The target is an SCP domain-containing protein from Cochliobolus heterostrophus.

Target sequence: MEMKTLTHKRQLELNAMDTVTASKGVMIHKLNPGTFGQVLAPGDTTNFEHVFVGGWLCEKPETPGLDGVCQRESDGWDYRGQTGHAEILMSKDFSEIGCAHSTGIWCCDLA

Starting nanobody, numbered sequentially along the chain: EVQLVESGGGLVQAGGSLRLSCVASGIGFNLYYAAWYRQPPGNERDWVATIIPGFLFYADSVKGRFTVSRDNAKNTLYLQMNSLEPEDTATYYCWDERNQIWGQGTLVTVSS

Predicted starting complex, target first:
């Protein structure tokens, strides 16, 4: 079973920072040049992994590699039947990622 | 209490390979949320790679040369380093995100 591998790219991190800074605490998408996927969620700087796994990946808890962590990591999240964040992160079309946080919002841009 | 002990560092010629190990011990641990960092001599600690459930993340500078893996039965995180270059010279540290602890580090020296 292969895990999903992503490589950090500074330009995507800069694009993510621009998105969260421009939004001023409101979750608004902004796809700057070079970004082809984007995920947003509320959170603080101390809980990125909970946001990534619980907020986004656990929209599809059956995904290989999660190994039942969603029993804990889904606490506090309301997906409203959506799976789009998990689908973006799992997409084989993306191999690069950059993430940033500002004003209570995490953003990851993908390419 | 969780403790992390890195090993496997040493002196190696450019182009060579090393495998680092980070053994975690203590009650209630797993290395599901873990990372490798490195501190080149005279510089700040740099992120190298991260493992979380289902995902591996690599710094661009090590992409294709370094591989992280985990052996849950041995409570061990590995860093396989191939095609080593002199700029990979650093003390390598294991980081357990869940418990917020560092290992003591293992020195890797790559000579030209």
């Amino acid at each position: 079973m292969e895990m999903k591998t992503l490589t950090h790219k500074r330009q995507l991190e800069l694009n993510a920072m621009d998105t969260v800074t421009a939004s001023k605490g409101v979750m608004i998408h902004k796809l700057n040049p070079g970004t082809f996927g984007q995920v947003l969620a509320p959170g603080d700087t101390t809980n990125f992994e909970h946001v990534f796994v619980g907020g986004w990946l656990c929209e599809k808890p059956e995904t290989p590699g999660l190994d039942g962590v969603c029993q804990r990591e889904s606490d506090g999240w309301d997906y409203r039947g959506q799976t789009g964040h998990a689908e973006i992160l799992m997409s084989k079309d993306f191999s690069e990622i950059g993430c940033a946080h500002s004003t209570g919002i995490w953003c990851c841009d993908l390419a | 209490e969780v403790q992390l002990v890195e090993s496997g560092g040493g002196l190696v010629q450019a182009g060579g390979s090393l495998r680092l190990s980070c053994v975690a011990s203590g009650i209630g641990f797993n290395l599901y949320y873990a990372a490798w960092y490195r501190q080149p001599p005279g510089n700040e600690r740099d992120w190298v790679a991260t493992i979380i459930p289902g995902f591996l993340f690599y710094a661009d500078s090590v992409k294709g040369r370094f591989t992280v893996s985990r052996d849950n039965a041995k409570n061990t995180l590995y860093l396989q380093m191939n095609s080593l270059e002199p700029e990979d010279t650093a003390t390598y540290y294991c980081w357990d995100e869940r418990n917020q602890i560092w290992g003591q580090g293992t020195l890797v020296t790559v000579s030209s």

Nothing was measured in a lab: the structures are predictions, and each effect was judged by a computed interface score.

## Step 1: Y33F and G54F

The binder's Tyr33, in CDR1, lay against the target's Glu49 and Val53 and hydrogen-bonded to Glu73. Gly54, in CDR2, made backbone hydrogen bonds with the target's Lys4 and Gly65. Replacing both with phenylalanine was predicted to destabilize the complex severely. No reliable binding mode emerged, and this step could not apportion the damage between the two edits.

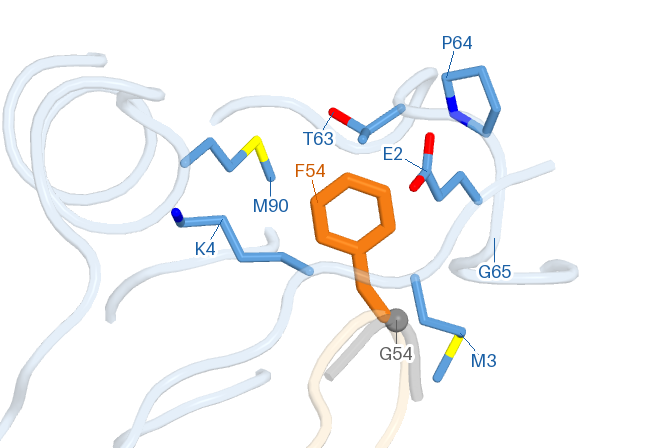
G54F near the target's Lys4, Thr63, Pro64, Gly65 and Met90, with the old side chain gray, the new one orange and target residues blue. These views use one predicted model apiece and draw its polar contacts as dashes; the description keeps to bonds found in a majority of the models.

## Step 2: G54F

G54F was tested alone on the starting design, where the glycine bonded to Lys4 and Gly65 through its backbone. Predicted affinity decreased. Phe54 kept the Lys4 bond and packed against Lys4, Thr63, Pro64 and Met90, but the Gly65 bond disappeared, as did the contact between the binder's Pro53 and the target's Leu66. The ring may have crowded the loop, since the neighboring Phe55 already reached Lys4 and Met90.

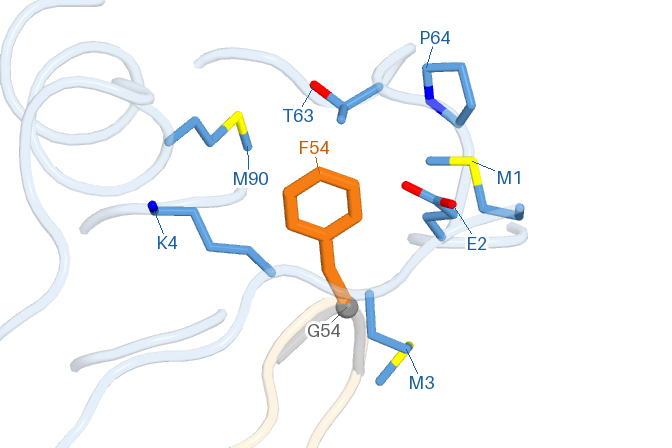
G54F beside the target's Lys4, Thr63, Pro64 and Met90.

## Step 3: Y33F

Y33F removed only the hydroxyl from the tyrosine that touched the target's Glu49, Val53 and Glu73. The variant was inferior to the starting design by the score. Phe33 still rested on Glu49 and Val53 but could not hydrogen-bond to Glu73, which suggested that a polar tip suited this acidic part of the target.

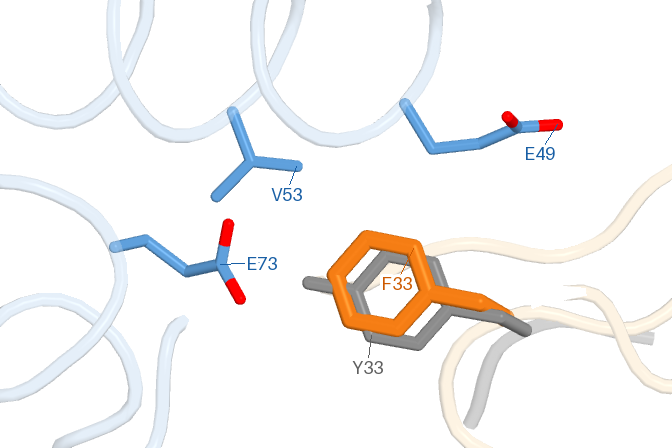
Y33F with the target's Glu49, Val53 and Glu73.

## Step 4: G54F and F55I

G54F was paired with F55I. Gly54 had offered only its two backbone bonds, while Phe55 filled a largely hydrophobic patch formed by the target's Lys4, Leu6, Phe52, Leu57, Leu89 and Met90. The pair was predicted to stabilize the complex, and this design became the current lead.

Ile55 retained Lys4, Leu6 and Phe52, while Phe54 covered Lys4, Leu57, Thr63 and Met90. The Gly65 bond and the Pro53 contact with Leu66 were lost, just as in step 2. Because G54F alone had been unfavorable, the smaller residue at 55 plausibly made room for the new ring, letting the two share the patch.

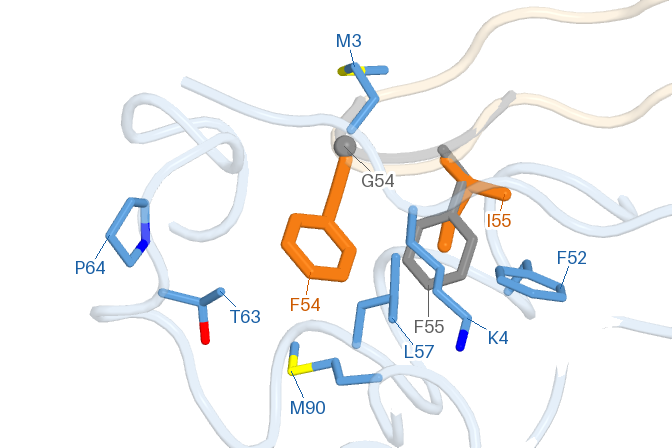
G54F and F55I among the target's Lys4, Phe52, Leu57, Thr63 and Met90.

## Step 5: F57S

Phe57, in CDR2, sat against the target's Leu6, Phe52 and Ile97. Changing it to serine was predicted to be strongly deleterious, and the binder could no longer be placed with confidence. A small polar side chain probably left these three nonpolar residues without adequate cover.

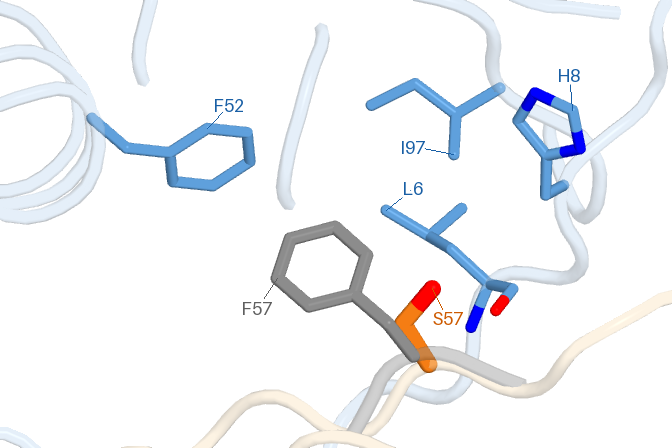
F57S laid onto the earlier design's pose, with the target's Leu6, His8, Phe52 and Ile97.

## Step 6: Y32G and Y33E

Both CDR1 tyrosines were replaced. Tyr32 only grazed the target's Asp67 and Val69, whereas Tyr33 packed on Glu49 and Val53 and bonded to Glu73. Predicted affinity fell below that of the current lead.

Gly32 scarcely reached Glu49. Glu33 made a backbone hydrogen bond to Glu49 but also brought its own negative charge close to that residue. Elsewhere, the binder's Glu97 moved away from Glu49, and Ile55 picked up the target's Leu57. Lost aromatic packing and charge repulsion were both plausible causes, though neither edit was isolated.

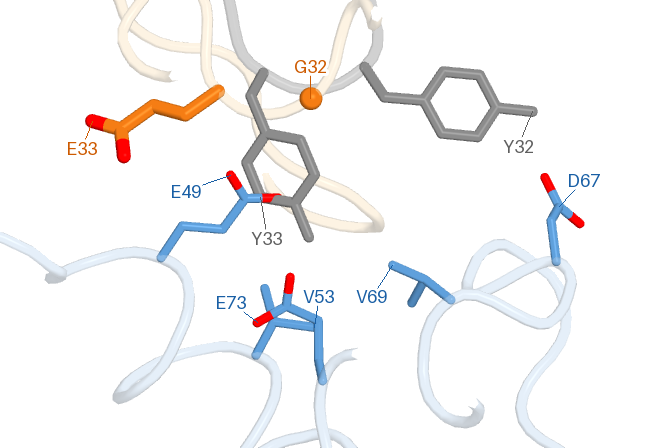
Y32G and Y33E near the target's Glu49, Val53, Asp67, Val69 and Glu73.

## Step 7: P53V

In the current lead, Pro53 of CDR2 packed only against the target's Val69. P53V was superior by the score and was carried forward. The new valine met the target's Val53 and Leu66 instead, and the adjacent Phe54 gained a contact with Met1. Removing proline's backbone constraint may have let the loop settle more comfortably on this nonpolar surface.

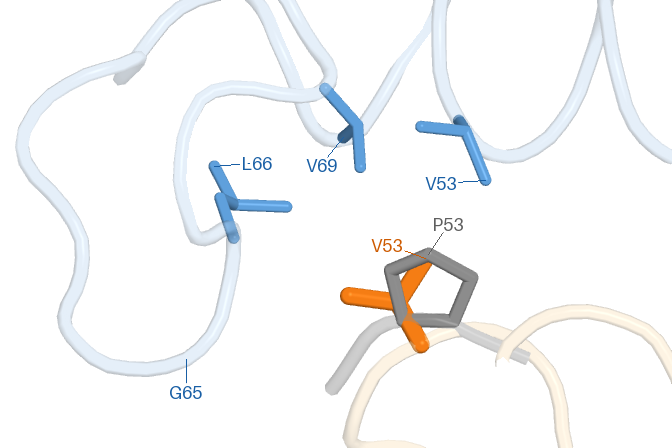
P53V with the target's Val53, Gly65, Leu66 and Val69.

## Step 8: L56W

Leu56, in CDR2, lay along the target's N-terminal strand, making backbone hydrogen bonds with Lys4 and Leu6 and resting its side chain on Met3. Enlarging it to tryptophan was predicted to destabilize the complex. Trp56 kept all of these interactions and added none, while the binder's Ile51 lost touch with Met3. The indole may have been too bulky here, but the contacts did not clearly explain the decline.

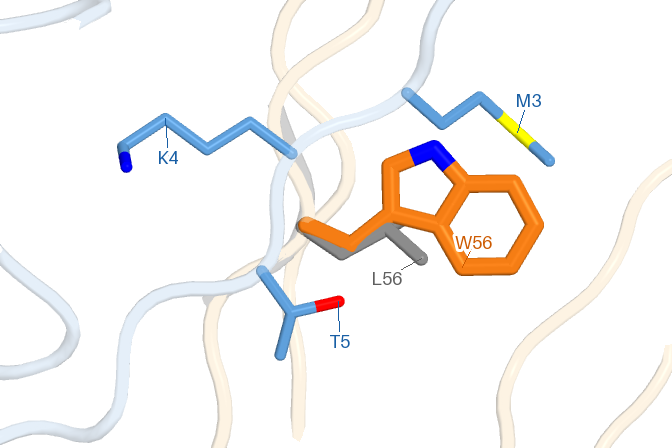
L56W alongside the target's Met3, Lys4 and Thr5.

## Step 9: Y33V

Y33V put a short, branched side chain in place of the tyrosine that spanned the target's Glu49, Val53 and Glu73. Predicted affinity decreased sharply. Val33 reached only Glu49, and the disturbance spread: the binder's Tyr32 lost its hydrogen bond and packing with Asp67, Ile52 came away from Glu49, and Arg98 ended up near the like-charged Arg72 of the target. Taken with step 3, this suggested that both the ring and the hydroxyl of Tyr33 helped seat this side of the binder.

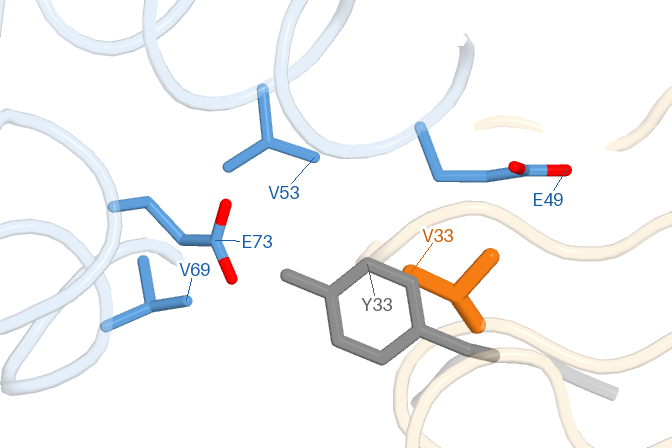
Y33V with the target's Glu49, Val53, Val69 and Glu73.

## Step 10: F54P and R98A

Phe54 by now touched the target's Met1, Lys4, Leu57, Thr63, Gly65, Leu66 and Met90, and Arg98 in CDR3 formed a salt bridge with Glu73. Together, F54P and R98A were far inferior to the current lead by the score.

Pro54 retained a backbone bond with Lys4 but packed only on Gly65, Leu66 and Met90, and Ala98 had no stable partner. Nearby contacts rearranged, with Ile55 gaining Met90 and Tyr32 losing its bond to Asp67. Reduced packing, the missing salt bridge or both could have been responsible.

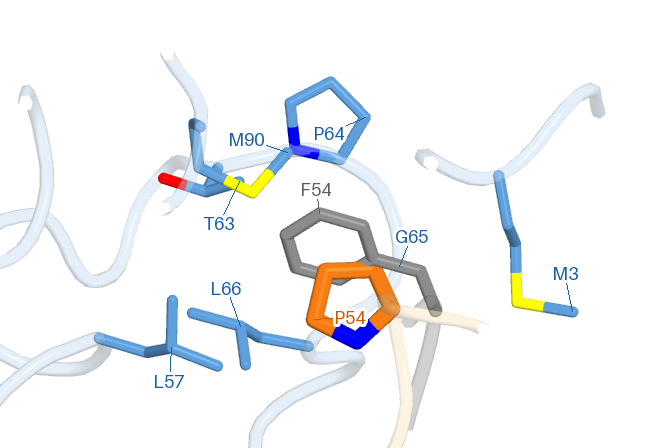
F54P near the target's Leu57, Thr63, Gly65, Leu66 and Met90.

## Step 11: F57I

F57I exchanged the ring that touched the target's Leu6, Phe52 and Ile97 for a branched aliphatic group. The edit was predicted to be beneficial and joined the current lead. Ile57 kept Leu6 and Ile97 but not Phe52, and the binder's Ile51 lost Met3, so added contacts could not account for the gain. Set against the serine result, the position appeared to need hydrophobic bulk without needing a ring, and isoleucine may simply have fitted better.

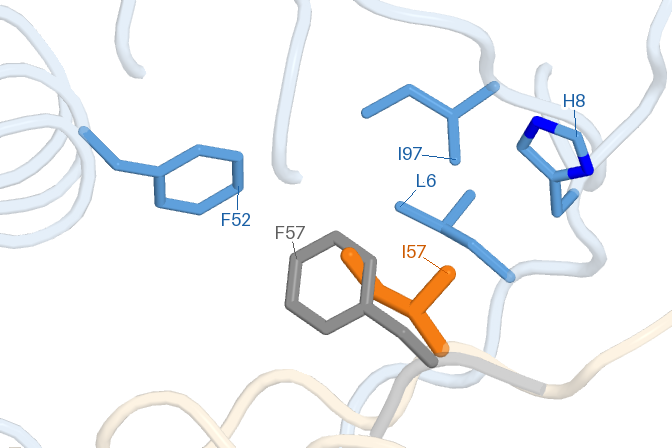
F57I with the target's Leu6, His8, Phe52 and Ile97.

## Step 12: I55D

Ile55 packed against the target's Lys4 and Phe52 in the current lead. Substituting aspartate was predicted to destabilize the complex greatly, leaving no dependable pose. Although a lysine was close by, the surroundings were mostly hydrophobic, and burying a carboxylate there was probably too costly.

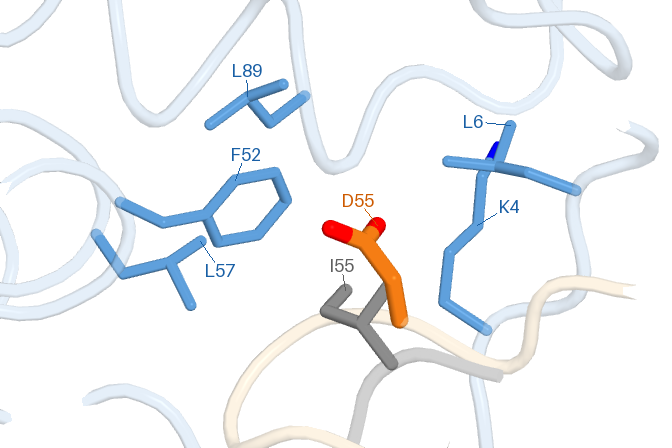
I55D laid onto the earlier design's pose, with the target's Lys4, Leu6, Phe52, Leu57 and Leu89.

## Step 13: F54G

F54G restored the original glycine, removing the ring that stretched across the target's Met1, Lys4, Leu57, Thr63, Gly65, Leu66 and Met90. Predicted affinity dropped. Gly54 held only the backbone bond with Lys4, and Ile55 gained contacts with Leu57 and Met90, apparently without making up the loss. Phenylalanine at 54 was thus favorable beside Ile55 although it had been unfavorable beside Phe55, supporting the idea that the two positions shared limited space.

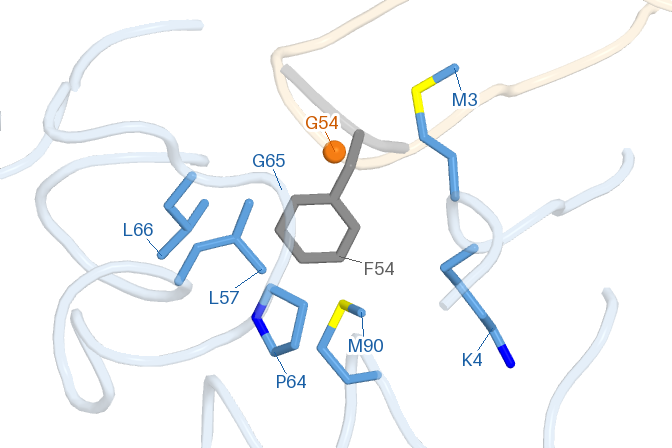
F54G among the target's Lys4, Leu57, Gly65, Leu66 and Met90.

## Step 14: L56I

Leu56, which touched Met3 and paired its backbone with Lys4 and Leu6, was changed to its isomer isoleucine. The edit was predicted to be neutral and was not kept. Ile56 preserved the same interactions, while Ile55 gained the target's Leu57 and the binder's Ile57 gained His8. A medium aliphatic side chain seemed sufficient here, probably because the backbone did much of the work.

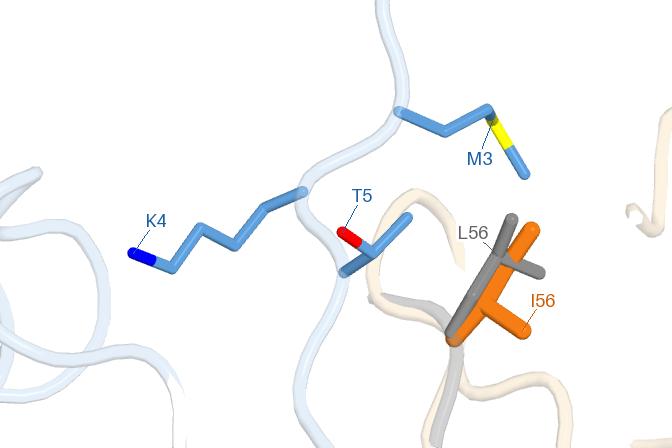
L56I alongside the target's Met3, Lys4 and Thr5.

## Step 15: V53A

The binder's Val53, which packed on the target's Val53 and Leu66, was trimmed to alanine. Predicted affinity was essentially unchanged, and the current lead kept its valine.

Ala53 only brushed the surrounding surface, but its neighbors adjusted. Tyr32 bonded to the Gly65 backbone, Ile51 regained Met3, Ile52 reached the target's Val53, and Glu97 moved away from the like-charged Glu49. These shifts may have offset Tyr33's loss of its Val53 contact and Glu73 bond. The result hinted that step 7 owed more to removing proline than to valine's packing.

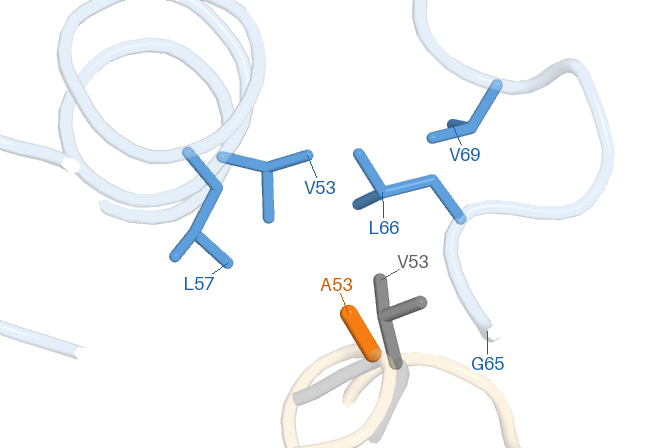
V53A with the target's Val53, Leu57, Gly65, Leu66 and Val69.

## Step 16: I55Q

I55Q placed an uncharged polar side chain where isoleucine touched the target's Lys4 and Phe52. It was predicted to be highly deleterious, and no trustworthy complex was obtained. Since glutamine fared as poorly as aspartate, the problem at this position was probably polarity in general and not just negative charge.

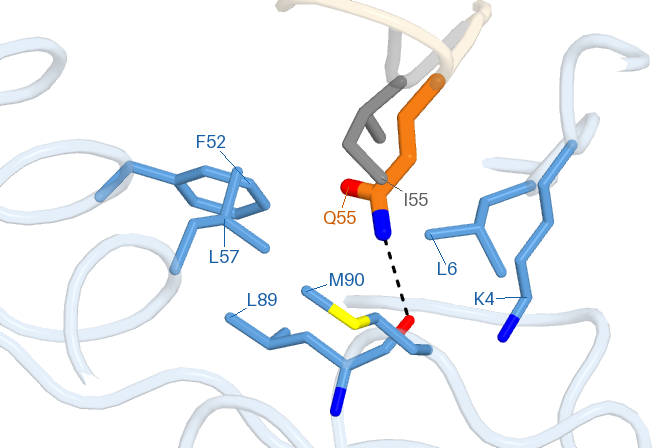
I55Q laid onto the earlier design's pose, with the target's Lys4, Leu6, Phe52, Leu57, Leu89 and Met90.

## The final design and what the target favors

The best design was the one reached at step 11, carrying P53V, G54F, F55I and F57I, all in CDR2. It was far superior to the starting design by the score, and its interface was predicted with confidence.

Final sequence: EVQLVESGGGLVQAGGSLRLSCVASGIGFNLYYAAWYRQPPGNERDWVATIIVFILIYADSVKGRFTVSRDNAKNTLYLQMNSLEPEDTATYYCWDERNQIWGQGTLVTVSS

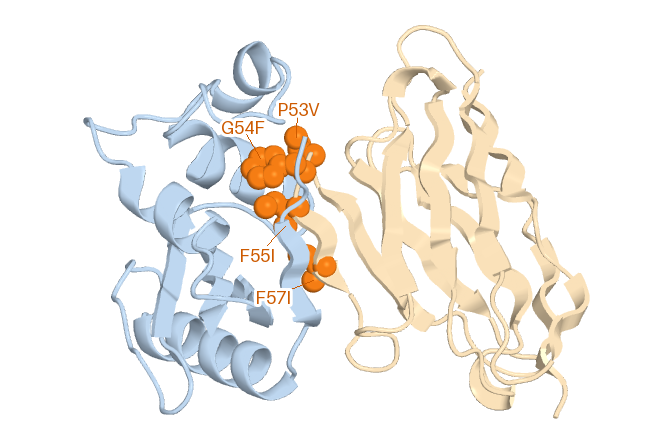
The whole final complex, with the target pale blue, the binder pale orange and the side chains that differ from the start as orange spheres.

The predictions favored a CDR2 that ran along the target's N-terminal strand, with binder residues 54, 56 and 58 making backbone hydrogen bonds to Lys4, Leu6 and His8. The framework extended this contact, with Trp47 on His8 and a salt bridge from Asp60 to Lys9, though these residues were never varied.

Around that pairing, the target preferred hydrophobic side chains of matched size. Phenylalanine at binder position 54, reaching the target's Leu57, Leu66 and Met90, worked with isoleucine at 55 against Phe52. Isoleucine was the best residue tried at 57, facing Leu6 and Ile97. Leucine or isoleucine served at 56, and valine or alanine at 53. On the acidic side, the predictions favored keeping Tyr33 against Glu49 and Glu73. Arg98 also paired with Glu73, but its contribution was not tested separately.

The choices to avoid, by these predictions, were polar or charged residues at 55, serine at 57, tryptophan at 56, proline at 53, phenylalanines at both 54 and 55, and the loss of Tyr33's ring or hydroxyl.